# Nanobody design against ribosomal protein S24e

Target, 30S ribosomal protein S24e from Nitrososphaerota (possibly a single domain of it): MEFIETNQTYNKLLKRHELHALIEFEQSPPTRKEMAQAIASRFNVPENHVVILKMECLFGSRRMRVHSHIYDNADDMRRFERGYILKRNELVQ

Starting nanobody (VHH): QVQLVESGGGLVQAGGSLRLSCAASGFDFDKVMNAWYRQAPGKEREWVAAIRGRGSETKYADSVKGRFTISRDNAKNTVYLQMNSLKPEDTAVYYCYVSSDDQYWGQGTQVTVSA

Here is the predicted structure of the unmutated complex.
Amino acid sequence: MEFIETNQTYNKLLKRHELHALIEFEQSPPTRKEMAQAIASRFNVPENHVVILKMECLFGSRRMRVHSHIYDNADDMRRFERGYILKRNELVQ
Amino acid sequence: QVQLVESGGGLVQAGGSLRLSCAASGFDFDKVMNAWYRQAPGKEREWVAAIRGRGSETKYADSVKGRFTISRDNAKNTVYLQMNSLKPEDTAVYYCYVSSDDQYWGQGTQVTVSA
Repeated sequence: MEFIETNQTYNKLLKRHELHALIEFEQSPPTRKEMAQAIASRFNVPENHVVILKMECLFGSRRMRVHSHIYDNADDMRRFERGYILKRNELVQ
Repeated sequence: QVQLVESGGGLVQAGGSLRLSCAASGFDFDKVMNAWYRQAPGKEREWVAAIRGRGSETKYADSVKGRFTISRDNAKNTVYLQMNSLKPEDTAVYYCYVSSDDQYWGQGTQVTVSA
């Protein structure tokens, strides 16, 4: 997969980057885990610091919009991120 | 809980037709994109067709244009794939896919086209 566009800002209060990306995939849409792995690799951070909030496939294309938070550390991630989002990303039970 | 249930697969002779259905629950169908993917043995899952949730805008892979028709019934929260003029190359597991704020996949339905 390729990152076509990326836009990120840093939120000092929540100690996280807030990423909006447009990606292009080859055969089928990436899974949430594959997307988290790609972001972790792209931004050189641990996979368990990456939270995927939204994945939206664009009609008629091999492109997807992704909204993600990338935390400085896992403890702040567990403190500040919404519980149902953490569960959806398999970052908590 | 969001669920996608495919049905309508089976064994059919080349040149025949099948209609696949994907019943969805837990969605507002007007705001989602629906698609069909397929995976033949030993191959990667590939896109087949897509339909936009509110409109009748449709798109098809080149290999199925003119033979397959995707449609939806919003009252039944159901997406269909009408497959005509089937070829052995169409043999695959067919998956329903929904893209909204997240991604959802059905468990698949087998389509086997005999020579």

The site centred on a target strand, L53 to C57, and the loop after it, which carries F59. Beside these lay a second target loop, F25 to T31, and the helical arginines R32 and R88. In the starting model, the binder's CDR3 ran along the strand, CDR1 and CDR2 surrounded target F59, and framework residues met target Q27, S28 and P29.

All structures and binding effects described here were computed, and none was measured. Numbering is sequential along each chain and follows no antibody scheme. Each candidate was made from the baseline, the best design up to that point, and compared with it.

## The proline loop and the surroundings of target C57 and F59

The first candidate combined M33Y, Y97G and S100A. Binder M33 had rested against target C57 and F59, Y97 against target P29 and C57, and S100 had only grazed target M55 and E56. Together the changes were predicted to weaken binding greatly, and they were dropped. The model could not place this binder reliably. Losing the ring at 97 may have left a gap, or the ring added at 33 may have crowded the site, but their effects could not be separated.

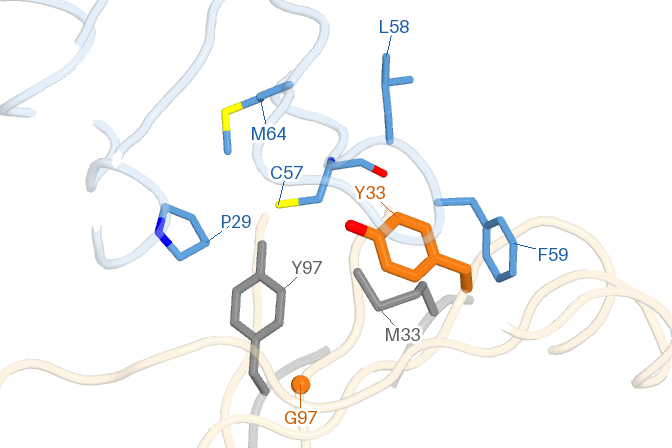
M33Y and Y97G near target P29, C57 and F59, with old side chains in gray, new ones in orange and target residues in blue. In every panel, a dashed line is a polar contact in that particular model; only those that persist from model to model count as bonds in the text.

Q103N shortened a CDR3 glutamine that hydrogen-bonded to the backbone of target P30. The change was predicted to be harmless but no improvement, so the baseline stood. Asparagine made the same bond, which suggests that either amide could reach the loop.

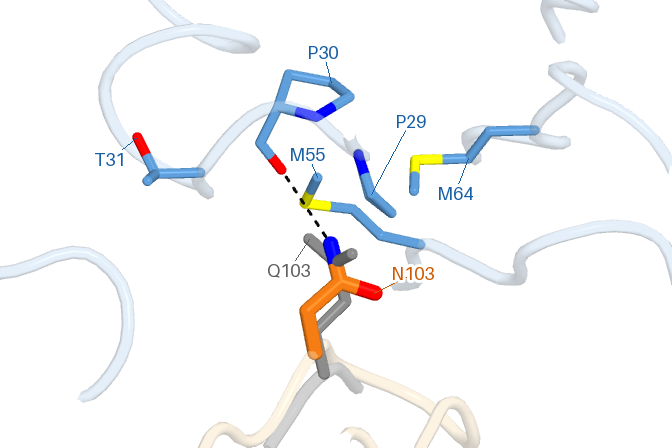
Q103N beside target P29, P30 and T31.

In CDR2, A50L enlarged an alanine that lay against target F59. This was expected to hurt badly, and alanine stayed. No dependable binding geometry emerged. Although leucine often sits well against an aromatic ring, the space here probably held little more than a methyl group.

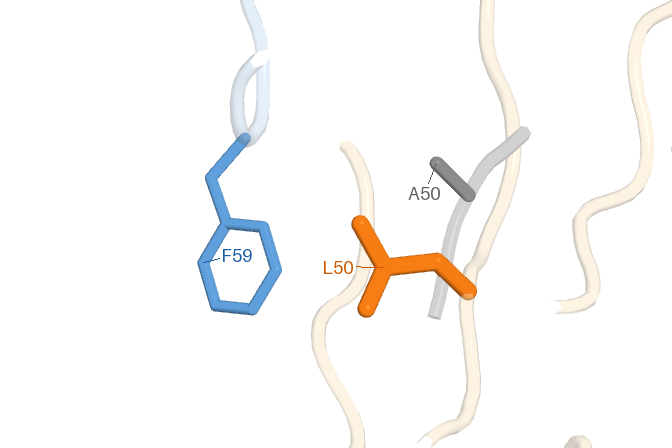
A50L next to target F59.

S99M replaced a CDR3 serine that touched target C57 and hydrogen-bonded to its backbone. Methionine was predicted to impair binding and was not kept. Its contacts were uncertain, but a long side chain with no hydroxyl plausibly fitted poorly so close to the target's main chain.

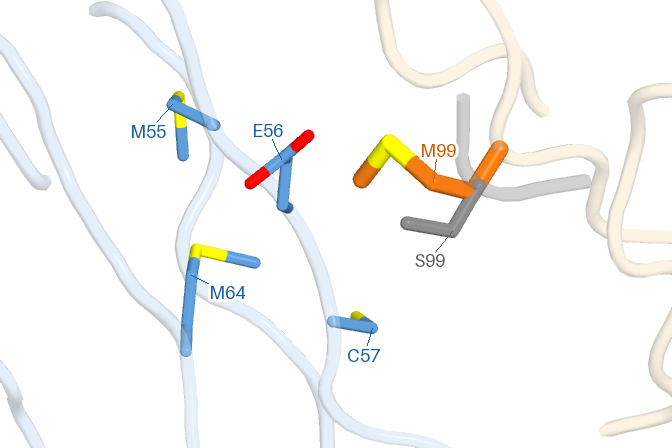
S99M alongside target M55, E56 and C57.

A50V put a compact, branched side chain in place of the alanine touching target F59. It was expected to reduce affinity, though less severely than leucine, and was set aside. The complex again could not be modelled with confidence. Even valine may have been too bulky for the space beside the ring.

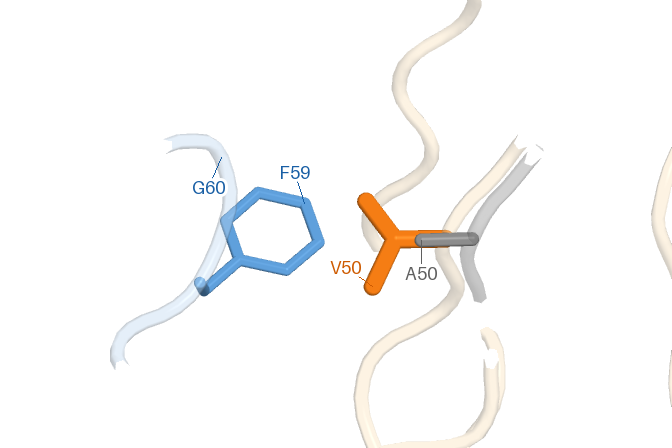
A50V near target F59 and G60.

M33E introduced an acid where the CDR1 methionine had contacted target C57 and F59. Predicted binding was about the same, and methionine remained. The glutamate still lay against F59 and hydrogen-bonded to its backbone, but no longer touched C57. In CDR3, binder S99, D102 and Q103 gained contacts with target E56, R88 and M55, respectively, while D101 lost its main-chain bond to target M55. These gains and losses may have cancelled.

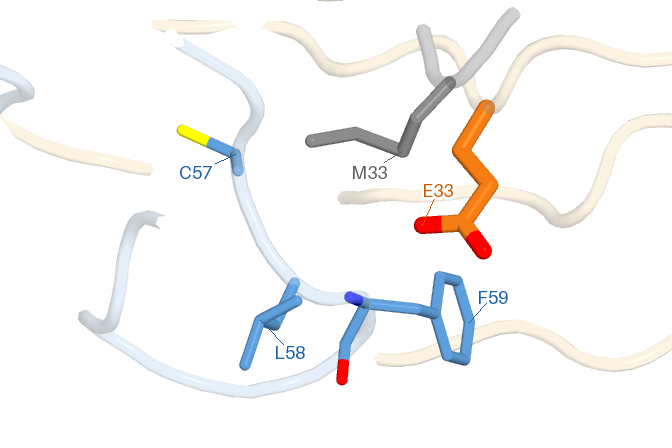
M33E with target C57, L58 and F59.

## The CDR3 tip and the CDR2 face

D102V replaced the CDR3 aspartate that formed a salt bridge with target R32. The change was predicted to weaken binding, so it went no further. Valine touched target R88 and binder Q103 gained contact with target M55, but the salt bridge was gone. Nonpolar contact apparently could not make up for depriving R32 of a polar partner.

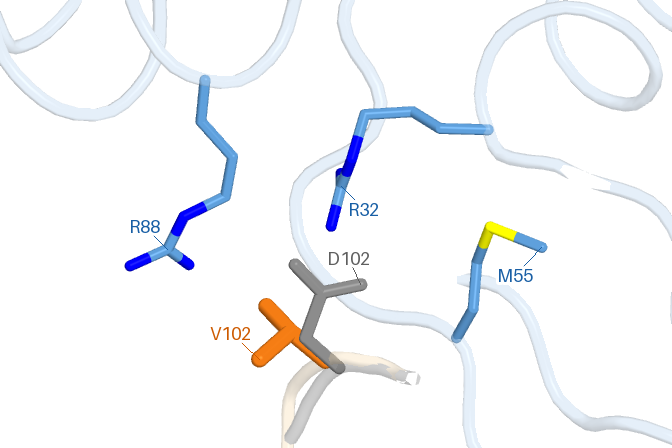
D102V among target R32, M55 and R88.

M33S, R52N and K59F were made together. All three original binder residues had touched target F59, with M33 also reaching target C57 and K59 reaching target G60. The combination was predicted to be very harmful and was discarded. It gave no trustworthy model of the complex. Shortening two side chains and putting a rigid ring in place of another may have dismantled the cradle around F59, though no single change could be blamed.

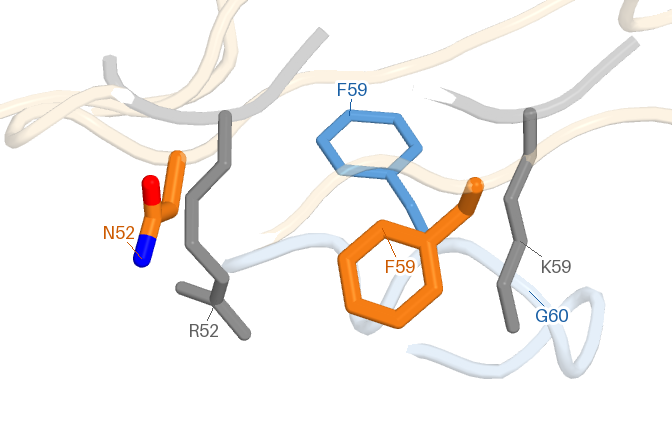
Binder changes K59F and R52N around target F59 and G60.

S100N altered a CDR3 serine that made only glancing contact with target M55 and E56. It was expected neither to help nor to hurt, and the baseline was unchanged. Asparagine brushed the same residues and target K54, probably too lightly to matter.

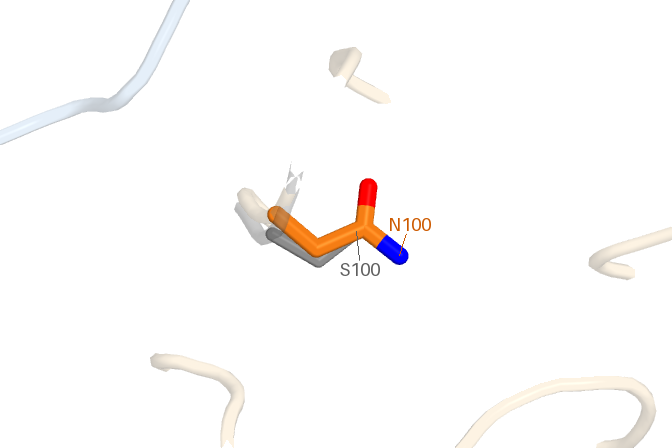
S100N, with no target residue close enough to be drawn.

D102Q exchanged the aspartate paired with target R32 for a longer, neutral amide. This candidate was predicted to improve binding and became the baseline. Glutamine hydrogen-bonded to R32 and to the backbone of target L53, and leaned against target R88. Unlike valine, it kept a polar link to R32 while reaching further, which may have outweighed the lost salt bridge in this version of the loop.

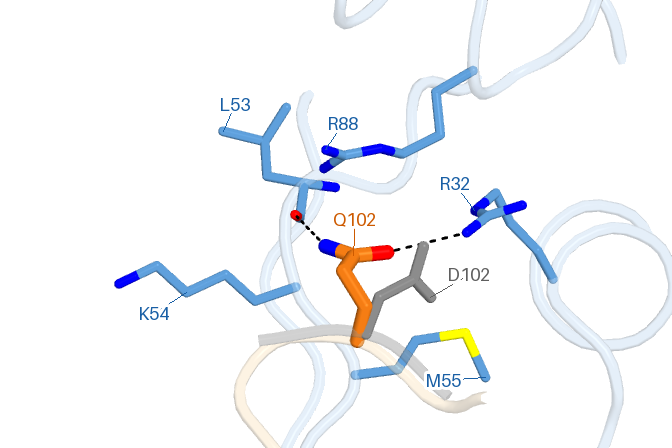
D102Q with target R32, L53 and R88.

## The target strand and its flanking loops

S100F placed an aromatic ring where the binder's serine had skimmed target M55 and E56. The predicted effect on affinity was neutral, and the candidate was not adopted. Phenylalanine only grazed target K54, M55 and E56. Binder S99 traded its earlier contacts with target C57 for a main-chain bond to that residue and a hydrogen bond to the target M55 backbone, while D101 lost contact with target K54. Position 100 seemed to tolerate bulk because it lay at the margin of the interface.

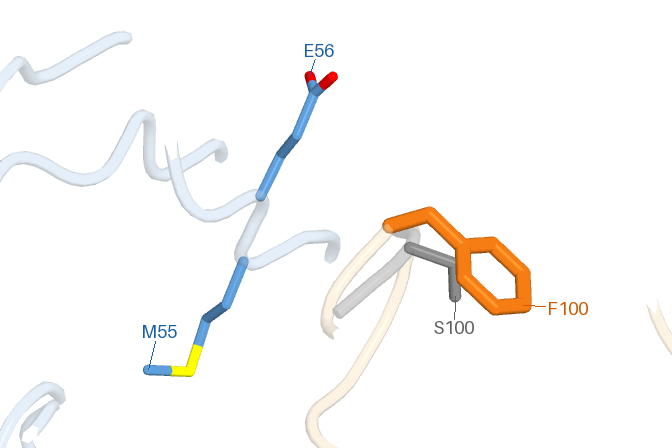
S100F near target M55 and E56.

The next candidate carried A50M, R52Y and Q103Y. Binder A50 and R52 had flanked target F59, and Q103 had bonded to the backbone of target P30. A large loss of affinity was expected, and the baseline held. The binder's position could not be established. Crowding at 50 would agree with the leucine and valine results, although either tyrosine could also have contributed.

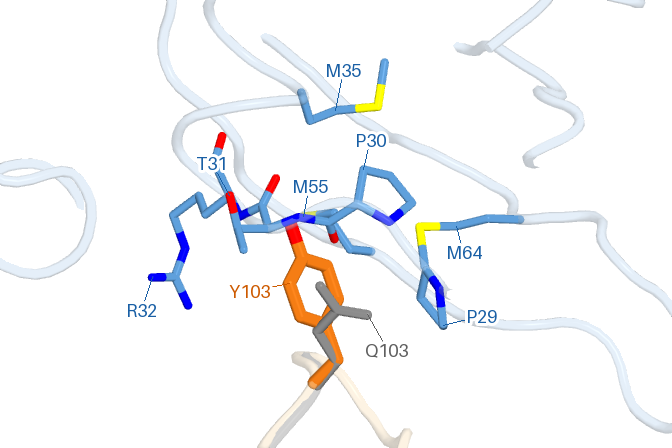
Q103Y, laid onto the baseline's pose, near target P29, P30, T31 and R32.

S99E put a carboxylate in place of the serine that sat against target C57 and bonded to its backbone. It was predicted to impair binding severely and was rejected. No reliable contacts could be assigned. Like methionine, glutamate was probably too long, and its charge may have been unwelcome near backbone carbonyls and target E56.

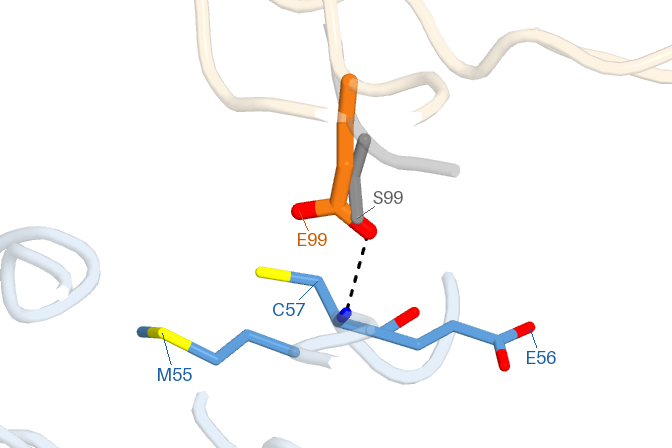
S99E beside target M55, E56 and C57.

K59S, S99T and D101E were tried as a set. Binder K59 had touched target F59 and G60, S99 had bonded to target C57, and D101 had contacted target K54 while pairing main chains with M55. The set was expected to hurt and was not carried forward. S59 kept contact with F59 but lost G60, T99 bonded to the backbones of M55 and C57, and E101 added a salt bridge to K54. The added polar contacts did not explain the decline. Trimming the lysine or lengthening the acid may have cost more than they supplied.

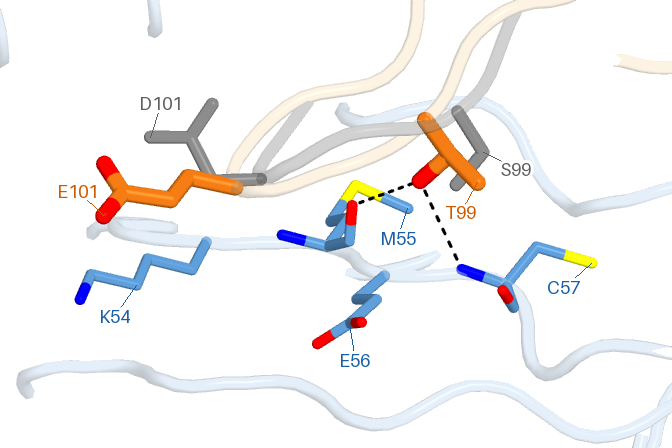
S99T and D101E along target K54, M55, E56 and C57.

Another candidate joined S99T, S100F and Q103N. In the baseline, S99 and Q103 bonded to the backbones of target C57 and P30, respectively, and S100 lightly brushed the strand. These changes were predicted to strengthen binding, and all three entered the baseline.

T99 bonded to the target M55 backbone and rested against E56 and C57, while F100 stayed peripheral and N103 kept the P30 bond. Binder D101 gained a salt bridge to target R88 and lost contact with K54, and binder Q102 lost its bond to target L53. Threonine keeps serine's hydroxyl and favors an extended backbone, so it may have suited the strand. S100F and Q103N had each been neutral alone, but S99T was never isolated, so the gain could be credited only to the combination.

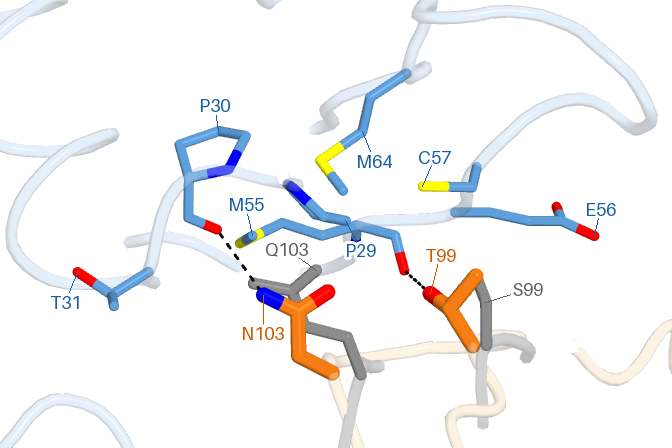
Q103N and S99T with target P30, M55, E56 and C57.

## Target F59, P30 and the arginines

M33N, I51F and N103R spanned all three CDRs. Binder M33 had lain against target C57 and F59, I51 had scarcely reached F59, and N103 had bonded to the target P30 backbone. This candidate was predicted to weaken binding sharply and was abandoned. Its placement on the target was unresolved. Lost nonpolar contact at 33, a disturbed CDR2 or crowding at 103 could each have been responsible.

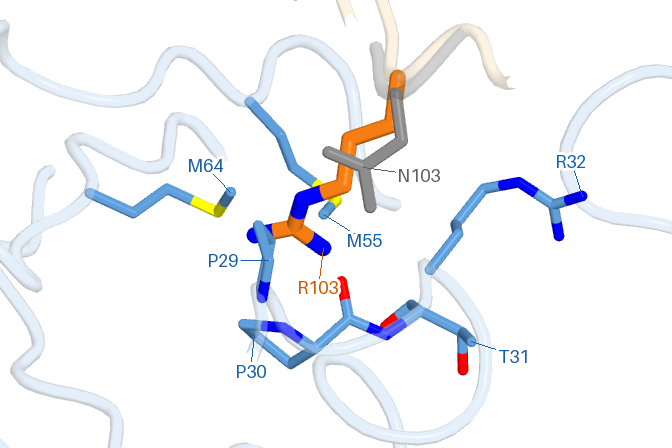
N103R, overlaid on the baseline's pose, near target P30, T31 and R32.

Q102D returned aspartate to a position where glutamine now touched target R88 and paired main chains with target M55. The change was expected to enhance affinity, and it was kept. Aspartate preserved the M55 bond and restored the salt bridge to target R32. Binder T99 also gained a bond to the target C57 backbone, and the backbone of binder D101 bonded to R32. Since glutamine had been preferred earlier, the better residue at 102 apparently depended on its neighbours. The changes at 99, 100 and 103 may have positioned the loop to suit the shorter acid.

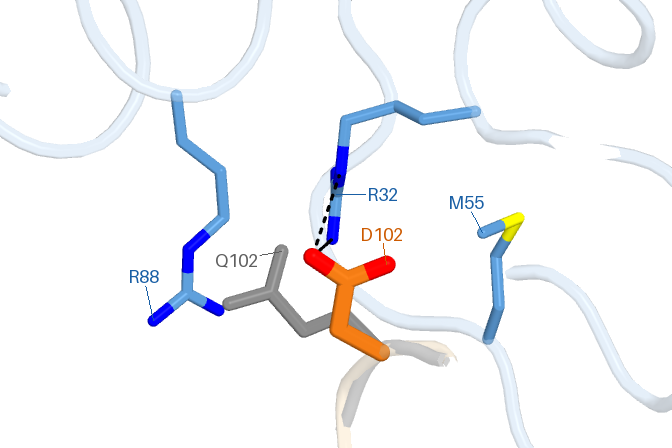
Q102D among target R32, M55 and R88.

R52F, E57W and N103V made three binder positions more hydrophobic. R52 and E57 had both contacted target F59, and N103 had bonded to the backbone of target P30. The changes were predicted to be strongly harmful, and none was retained. The model settled on no credible arrangement. The new rings may not have fitted around F59, and valine's side chain cannot hydrogen-bond to P30, but neither explanation was tested alone.

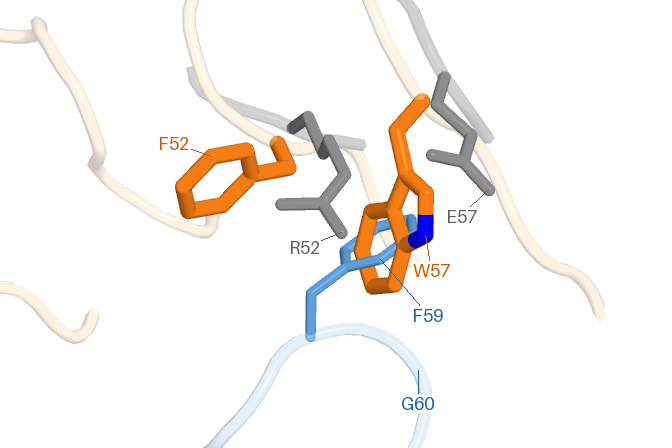
R52F and E57W, superimposed on the baseline's pose, by target F59 and G60.

## The resulting design and what the target favors

Best design overall: QVQLVESGGGLVQAGGSLRLSCAASGFDFDKVMNAWYRQAPGKEREWVAAIRGRGSETKYADSVKGRFTISRDNAKNTVYLQMNSLKPEDTAVYYCYVTFDDNYWGQGTQVTVSA

This design differed from the start by S99T, S100F and Q103N, with position 102 back at aspartate. It was predicted to bind far better than the starting nanobody, and its interface was modelled with confidence.

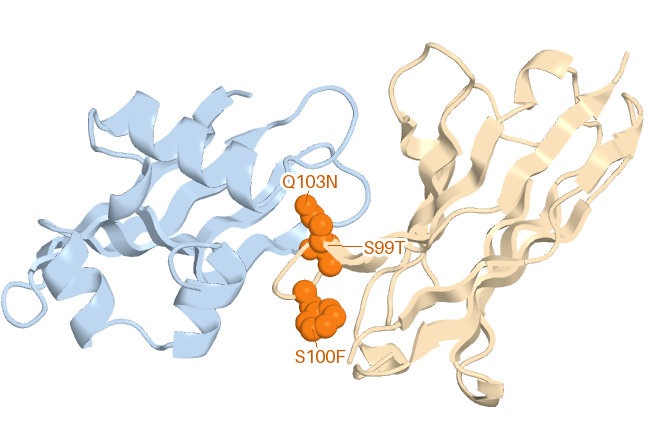
The whole final complex, with the target in pale blue, the binder in pale orange and the side chains that differ from the start as orange spheres.

The predictions favored a CDR3 that hydrogen-bonded to the target's backbone and paired with its arginines. That meant a small hydroxyl residue at binder position 99 against target M55 and C57, and an amide at 103 for target P30. In the final loop, aspartates at 101 and 102 paired main chains with target M55 and formed salt bridges with R88 and R32, respectively. Position 102 called for a polar partner to R32, with the choice of acid or amide depending on its neighbours. Position 100 accepted serine, asparagine or phenylalanine.

Around target F59, the predictions favored the original arrangement: a small alanine at binder position 50 among the long, flexible M33, R52, E57 and K59, with glutamate tolerated at 33. Binder Y37, Y97 and W105 supplied aromatic contact with target P29, and E44 met target Q27, although none of these was varied alone.

The clearest things to avoid were larger side chains at 50, long ones at 99 and a nonpolar residue at 102. Every combination that altered residues around target F59 was also predicted to reduce affinity, so adding aromatic bulk there found no support.